# Reshaping a helical minibinder against a clostridial isochorismatase

Target sequence: MKRLLLVIDYQYDFVADDGLLTAGQAAQAIEGALLRRIQDYREAGDDVLCTLDTHAADSWGQSHPEGRKFPLHCTENSPGWQLYGQLAGLGLETLTKTTYMLDQADLDWLVRQYELIELAGLTTDICVLQNAIGLYNHAVNQDLAVSFQVAADCVASFDPAGHQYALDYLQRILGFKILNA

Starting binder sequence: SFEEREAEARRFLFRLYLRARDGVRRGDPRAADYLLEFLEYAEEVYREGLAKEDAYESIKAYVEEALR

In silico complex, binder last:
Amino acid sequence: MKRLLLVIDYQYDFVADDGLLTAGQAAQAIEGALLRRIQDYREAGDDVLCTLDTHAADSWGQSHPEGRKFPLHCTENSPGWQLYGQLAGLGLETLTKTTYMLDQADLDWLVRQYELIELAGLTTDICVLQNAIGLYNHAVNQDLAVSFQVAADCVASFDPAGHQYALDYLQRILGFKILNA
Amino acid sequence: SFEEREAEARRFLFRLYLRARDGVRRGDPRAADYLLEFLEYAEEVYREGLAKEDAYESIKAYVEEALR
């Protein structure tokens, strides 16, 4: 079985105490579980891929609608854009995105390459959930049998209620397997 | 082993895809060449039995659209 661990937006600006849009201690608390999960996938010979939320200062407050709601963060090639903590040293493959969800070509690539896709990272109820919805619907629309799962200890959010809602949604509506709940 | 070669081919093919995709997004004049290199390698991977034909079908469609 070909498996993918897709680590969503585990970047300095979302995790560090001085990150520009940090989820703080909640995001920091999952690092250990995330590192163990990454190691498990690599030792099994399965794939790990990290998404990088990626923005440019000149477009952020002008044309990008998220710039009206959030401060500039994850500016490409800035320190805040880099993977957080020990993940930064692992030589992990990365995939950039400029909105909450990967674009359709990226989603299509992933659902065709893997029989199982596990999501991790930040935030449970925003980018994690949106990519889960995108991957699920694309796989169904293409008649692809892809299994989906999330480890509850490998996702975090700004909002504990949103976190729990998203885990419930993933399980009940999208049929995701929830690990370590 | 076959599994190791399949994994290496898949990962390299993905890097070729990413280069082509990023080139298109940035308006890189080399993007069309990158897309053609991706397609050539994808066909080789398929012919060597390291991937199923439909494994690259969406990326082929993406490349064809970008080349119009």

The target is an isochorismatase from Clostridia, possibly a single domain of it, and the binder is a 68-residue helical minibinder. The site combines a helical stretch of the target, including Asp106, Trp109 and Arg112, with strand residues such as Asp47, Leu49, Glu93 and Leu95, and the neighbouring loops. The binder's first helix supplies most of the starting contacts.

All structures and outcomes here come from computation, and none has been measured in an experiment. Each round mutates the best design so far, called the parent, and is judged against it.

## 1. Leu18Ile and Arg26Lys

Both mutations lie in the binder's first helix. Leu18 rests against the target's Leu95, while Arg26 has no lasting partner.

Predicted affinity rises sharply, and this variant becomes the parent. Ile18 keeps the contact with Leu95, and Lys26 forms a salt bridge to the target's Glu76. The binder's Tyr17, Arg21 and Ser58 also gain packing against the target's Trp109, Leu95 and Arg112, respectively. The new charge pair and a snugger fit may both help, but their contributions cannot be separated.

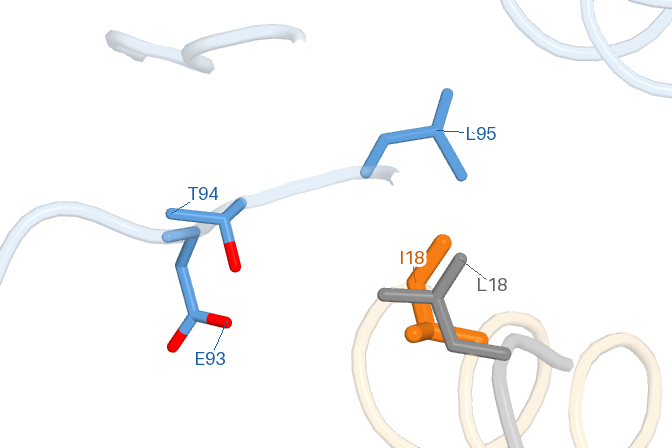
Leu18Ile beside the target's Glu93, Thr94 and Leu95, with the old side chain in gray, the new one in orange and target residues in blue. These views use one predicted model apiece and draw its polar contacts as dashes; the text goes by what most predictions agree on, which may be fewer bonds.

## 2. Glu6Val and Tyr17Phe

In the first helix, Glu6 pairs with the target's Lys2. Tyr17 lies against the target's Trp109 and hydrogen-bonds to the backbone of Ala105 and Asp106, as well as to the Asp106 side chain.

The modelled interface deteriorates badly, so the parent stays. Val6 has no stable contact, and Phe17 touches the same target residues as the tyrosine but makes no hydrogen bonds. The binder's Arg11 and Arg15 lose contacts too. Removing a charge and a hydroxyl probably costs polar interactions that packing cannot replace, though either mutation could dominate.

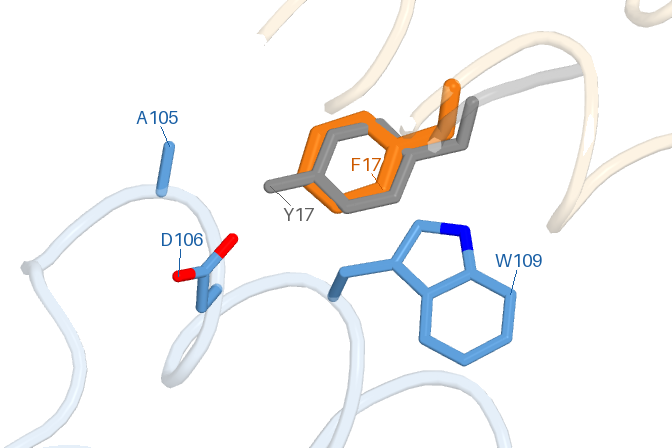
Tyr17Phe with the target's Ala105, Asp106 and Trp109.

## 3. Arg11Glu and Arg25Met

The binder's Arg11 lies against the target's Asp47, forms a salt bridge with it and hydrogen-bonds to the Gly45 backbone. Further along the first helix, Arg25 hydrogen-bonds to the backbone of the target's Thr96.

This pair is far inferior by the score and is dropped. The model cannot place the binder reliably, so no new contacts can be read. Plausibly, glutamate is repelled by Asp47, while methionine lacks arginine's charge and hydrogen-bond donors.

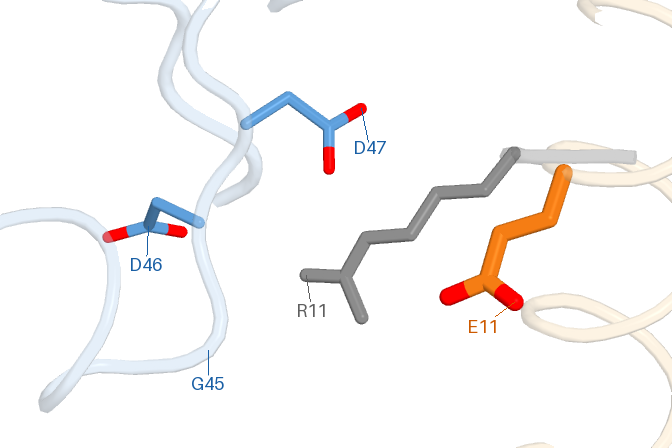
Arg11Glu with the target's Gly45, Asp46 and Asp47.

## 4. Arg25His

Here the binder's Arg25, with its hydrogen bond to the backbone of the target's Thr96, changes alone.

The mutation is predicted to weaken binding greatly and is not kept. His25 hydrogen-bonds to the target's Asp103 instead, while the binder's Arg11 and Ile18 lose their packing on Asp47 and Leu95. Histidine is shorter and mostly neutral, so it is probably a poor substitute for arginine beside this acidic patch.

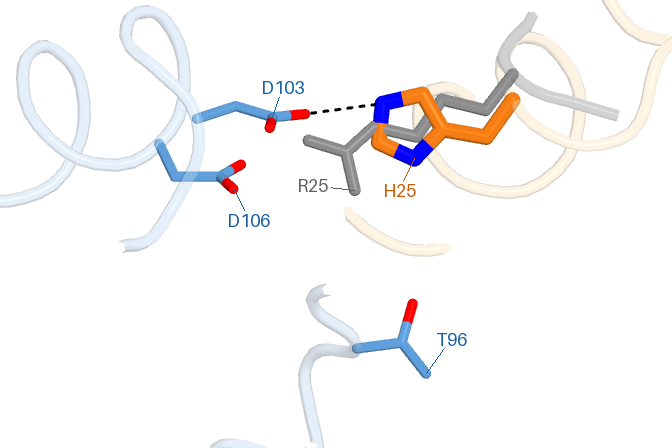
Arg25His with the target's Thr96, Asp103 and Asp106.

## 5. Ala51Val

Ala51 sits in a binder loop and makes no consistent contact with the target.

The modelled interface improves, and Val51 joins Ile18 and Lys26 in the new parent. The valine has no steady target partner either. Elsewhere, the binder's Arg10 gains contact with the target's Gln113, and its Arg21 loses contact with Leu95. These shifts do not clearly explain the gain; a bulkier side chain might steady the loop, but that is conjecture.

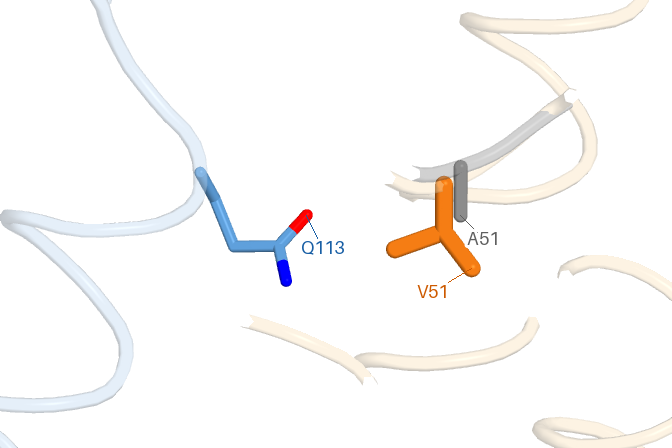
Ala51Val with the target's Gln113.

## 6. Arg11Glu and Arg15Phe

These first-helix arginines each lie against an acidic target residue and pair with its charge: Arg11 with Asp47, and Arg15 with Glu93. Arg11 also bonds to the target's Gly45 backbone.

Predicted affinity falls steeply, leaving the parent in place. Neither Glu11 nor Phe15 holds a contact, and the binder's Glu6 loses its salt bridge to the target's Lys2. An acid and a nonpolar ring seem ill suited to this negatively charged edge, although the round cannot apportion the loss.

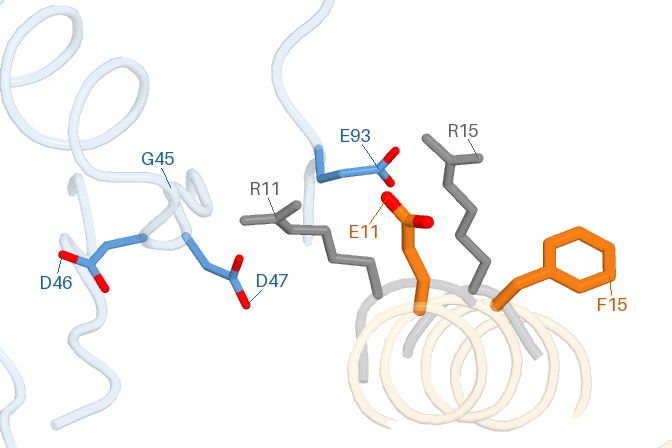
Arg11Glu and Arg15Phe with the target's Gly45, Asp46, Asp47 and Glu93.

## 7. Leu13Pro and Phe38Val

Leu13, in the binder's first helix, and Phe38, in its second, both press against the target's Trp109.

By the score the variant is much inferior, and it is set aside. No trustworthy bound arrangement emerges. Proline lacks the backbone NH that a helix needs, and valine is much smaller than phenylalanine, so the pair may damage both the fold and the nonpolar surface that meets Trp109.

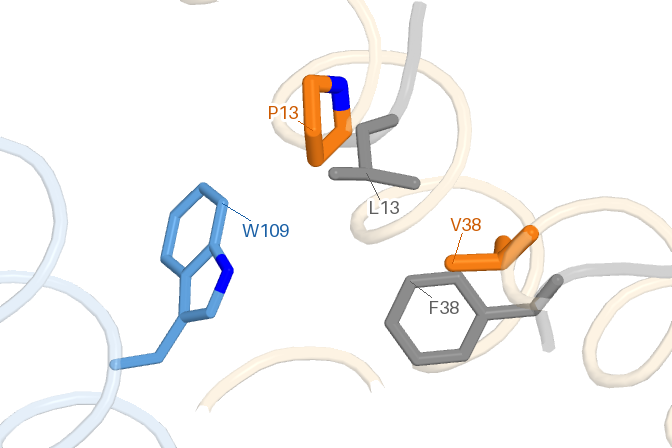
Leu13Pro and Phe38Val with the target's Trp109.

## 8. Tyr62Trp

Tyr62, in the binder's third helix, leans on the target's Ala105.

Predicted affinity is essentially unchanged, and the parent keeps its tyrosine. Trp62 makes the same contact with Ala105. There appears to be room for a larger aromatic ring here, but nothing more for it to engage.

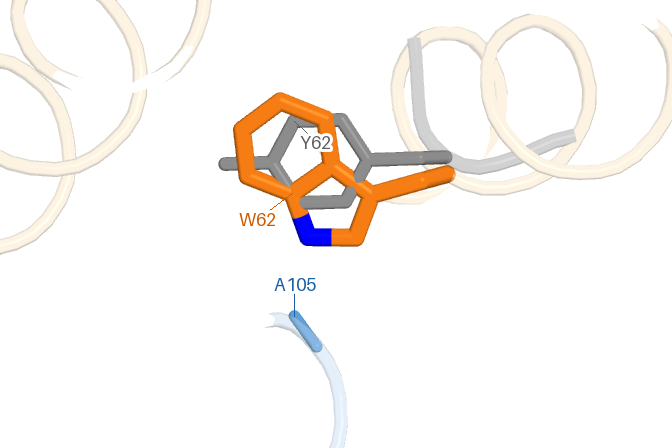
Tyr62Trp with the target's Ala105.

## 9. Tyr17Leu and Asp22Glu

The binder's Tyr17 hydrogen-bonds to the backbone and side chain of the target's Asp106 and rests on Trp109. Asp22, in the same helix, only grazes the target's Thr96.

Together these mutations are predicted to weaken binding substantially, and neither is retained. Leu17 packs against Ala105 and Trp109 without hydrogen bonds, while Glu22 gains one to Thr96. The binder's Arg11 loses its bond to Gly45, and its Arg25 loses a salt bridge to Asp103. As in round 2, the missing tyrosine hydroxyl is a reasonable suspect, but neither round isolates it.

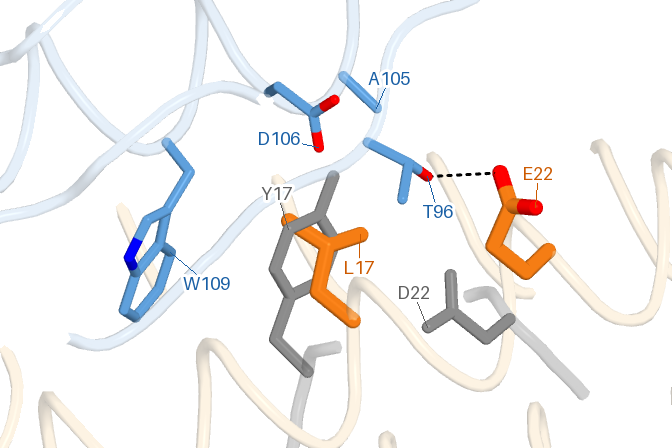
Tyr17Leu and Asp22Glu with the target's Thr96, Ala105, Asp106 and Trp109.

## 10. Asp54Glu

Asp54, in the binder's third helix, forms a salt bridge with the target's Arg112.

Predicted affinity falls, though less steeply than in the preceding round, and the aspartate stays. Glu54 merely brushes the target's Arg112 and Leu144. Since the charge is the same, the extra methylene probably puts the carboxylate out of position for the salt bridge.

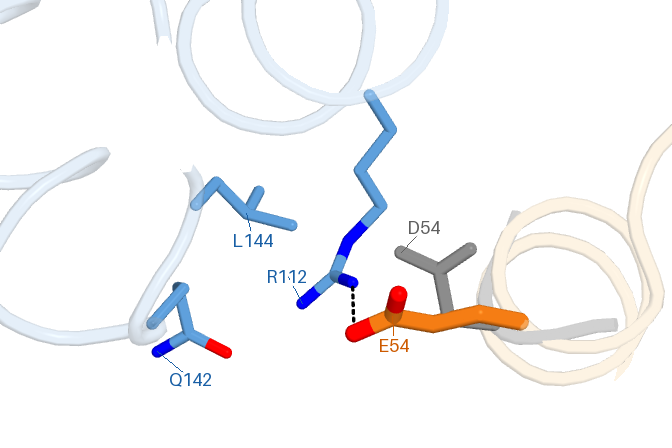
Asp54Glu with the target's Arg112, Gln142 and Leu144.

## 11. Arg11Lys and Arg15Gln

In the parent, Arg11 engages the target's Asp47 and Gly45 backbone, and Arg15 forms a salt bridge with the target's Glu93.

The modelled interface deteriorates markedly, and the variant is discarded. Lys11 leaves Asp47 and Gly45 and only skims Glu93, to which Gln15 makes a hydrogen bond. Positive charge alone may be insufficient at position 11, where arginine's broad guanidinium group can reach both a carboxylate and a backbone carbonyl. The loss of charge at position 15 could matter just as much.

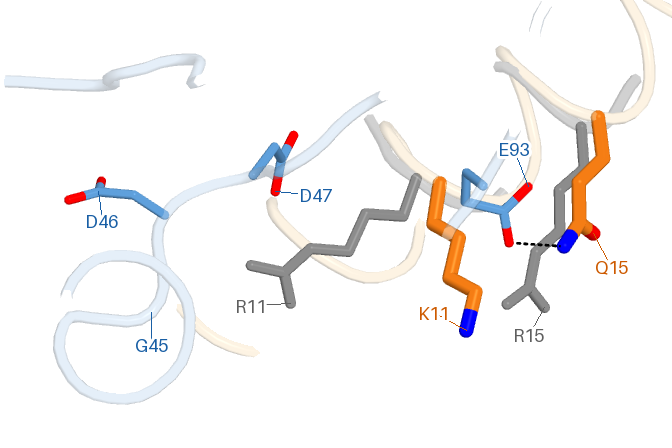
Arg11Lys and Arg15Gln with the target's Gly45, Asp46, Asp47 and Glu93.

## 12. Arg25Phe

In the current parent, the binder's Arg25 forms salt bridges with the target's Asp103 and Asp106.

A large fall in predicted affinity follows, so the arginine remains. Phe25 has only a glancing contact with the target's Thr98 and offers the aspartates no counter-charge. Together with the histidine and methionine variants, this suggests that the position needs a long, positively charged side chain.

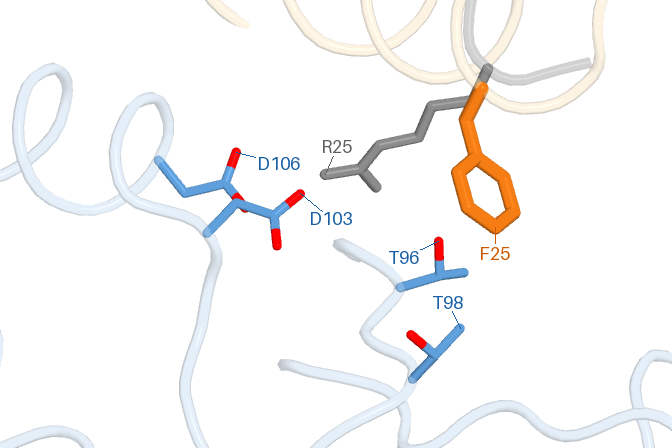
Arg25Phe with the target's Thr96, Thr98, Asp103 and Asp106.

## 13. Asp22Ile

Asp22, in the binder's first helix, makes only marginal contact with the target's Thr96.

The variant proves far inferior by the score and is not carried forward. Its placement on the target is too uncertain to interpret, and the faint original contact does not explain so large a loss. The aspartate may help position neighbouring binder side chains, a role that isoleucine might not fill.

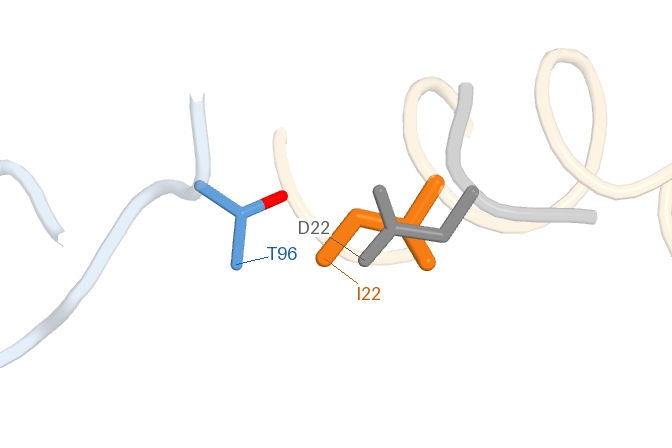
Asp22Ile with the target's Thr96.

## 14. Leu13Phe and Ser58Glu

The binder's Leu13 touches the target's Trp109. Ser58, in the third helix, hydrogen-bonds to the target's Asp108 and sits against Arg112.

The pair is predicted to weaken binding severely, and the parent stands. With no dependable model of the complex, any reason is tentative. Glutamate would bring negative charge next to Asp108 in place of a small hydrogen-bond donor, and phenylalanine may crowd Trp109.

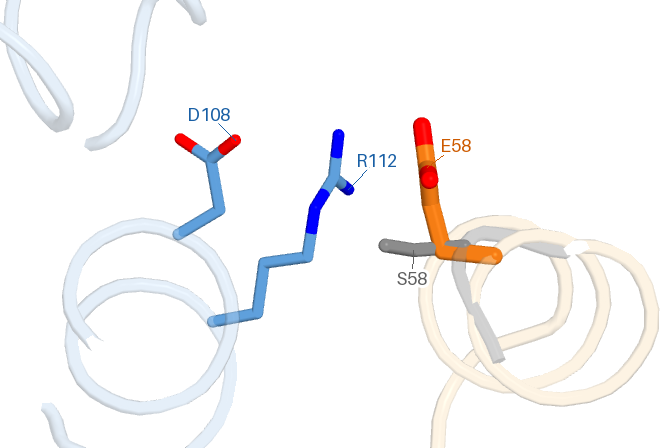
Ser58Glu with the target's Asp108 and Arg112.

## 15. Glu6Lys and Leu13Phe

In the first helix, Glu6 lies against the target's Lys2 in a salt bridge, and Leu13 rests on the target's Trp109.

Predicted affinity falls a long way, and both mutations are dropped. Lys6 finds no stable partner, and Phe13 has only slight contact with the target's Trp109 and Gln113. The binder's Arg10 loses its packing on Gln113 and Tyr114 and sits near the like-charged Lys2, while its Arg11 loses the bond to Gly45. Charge reversal, a poorly fitting ring or both may unseat this end of the helix.

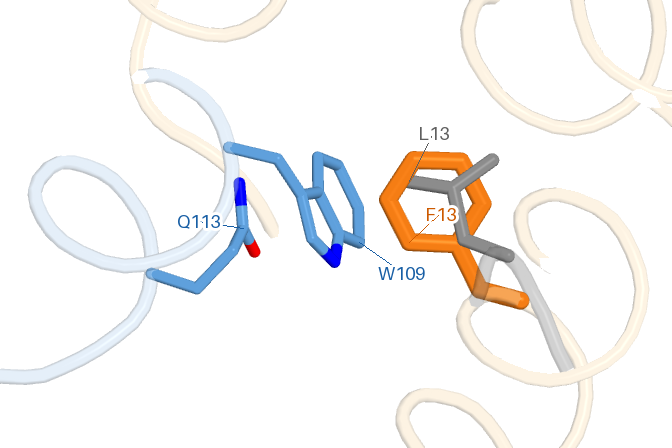
Leu13Phe with the target's Trp109 and Gln113.

## The best design and what this target wants

The best design is the parent from round 5, carrying Leu18Ile, Arg26Lys and Ala51Val. It is far superior to the start by the score, and its interface is modelled with confidence.

Final binder sequence: SFEEREAEARRFLFRLYIRARDGVRKGDPRAADYLLEFLEYAEEVYREGLVKEDAYESIKAYVEEALR

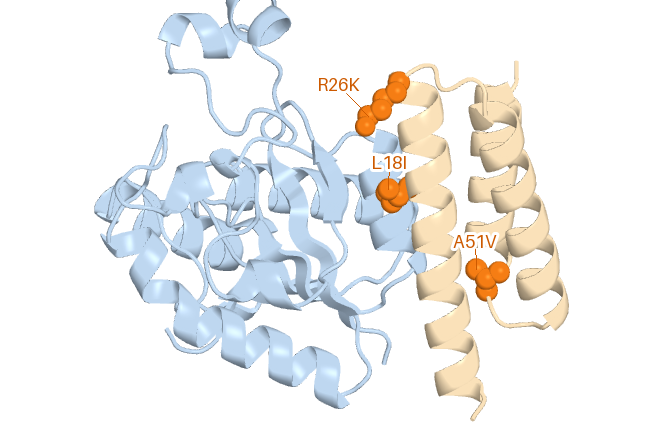
The whole final complex, with the target in pale blue, the binder in pale orange and the side chains that differ from the start as orange spheres.

The predictions favor a nonpolar centre. The binder's Leu13, Phe14, Tyr17, Phe38 and Ile59 gather on the target's Trp109, while Phe14 and Ile18 cover Leu95. Tyrosine seems to suit position 17 because it also hydrogen-bonds to Asp106, although it was never changed alone. Either tyrosine or tryptophan serves at position 62, and valine is preferred to alanine at position 51 for reasons that remain unclear.

Around that centre, the predictions favor matched charges of the right length. The binder's Arg10 and Arg11 meet the target's Asp47, Arg15 meets Glu93, Arg21 meets Asp106, Arg25 meets Asp103 and Asp106, and Lys26 meets Glu76. The target's basic Lys2 and Arg112 pair with the binder's Glu6 and Asp54, and a small hydroxyl at position 58 serves the target's Asp108.

Single mutations give the clearest computed warnings: avoid histidine or phenylalanine at binder position 25, glutamate at 54 and isoleucine at 22. Paired mutations argue, less directly, against reversing charges at 6 or 11, giving up the arginines at 11 and 15, placing an acid at 58, or disturbing the side chains that surround the target's Trp109.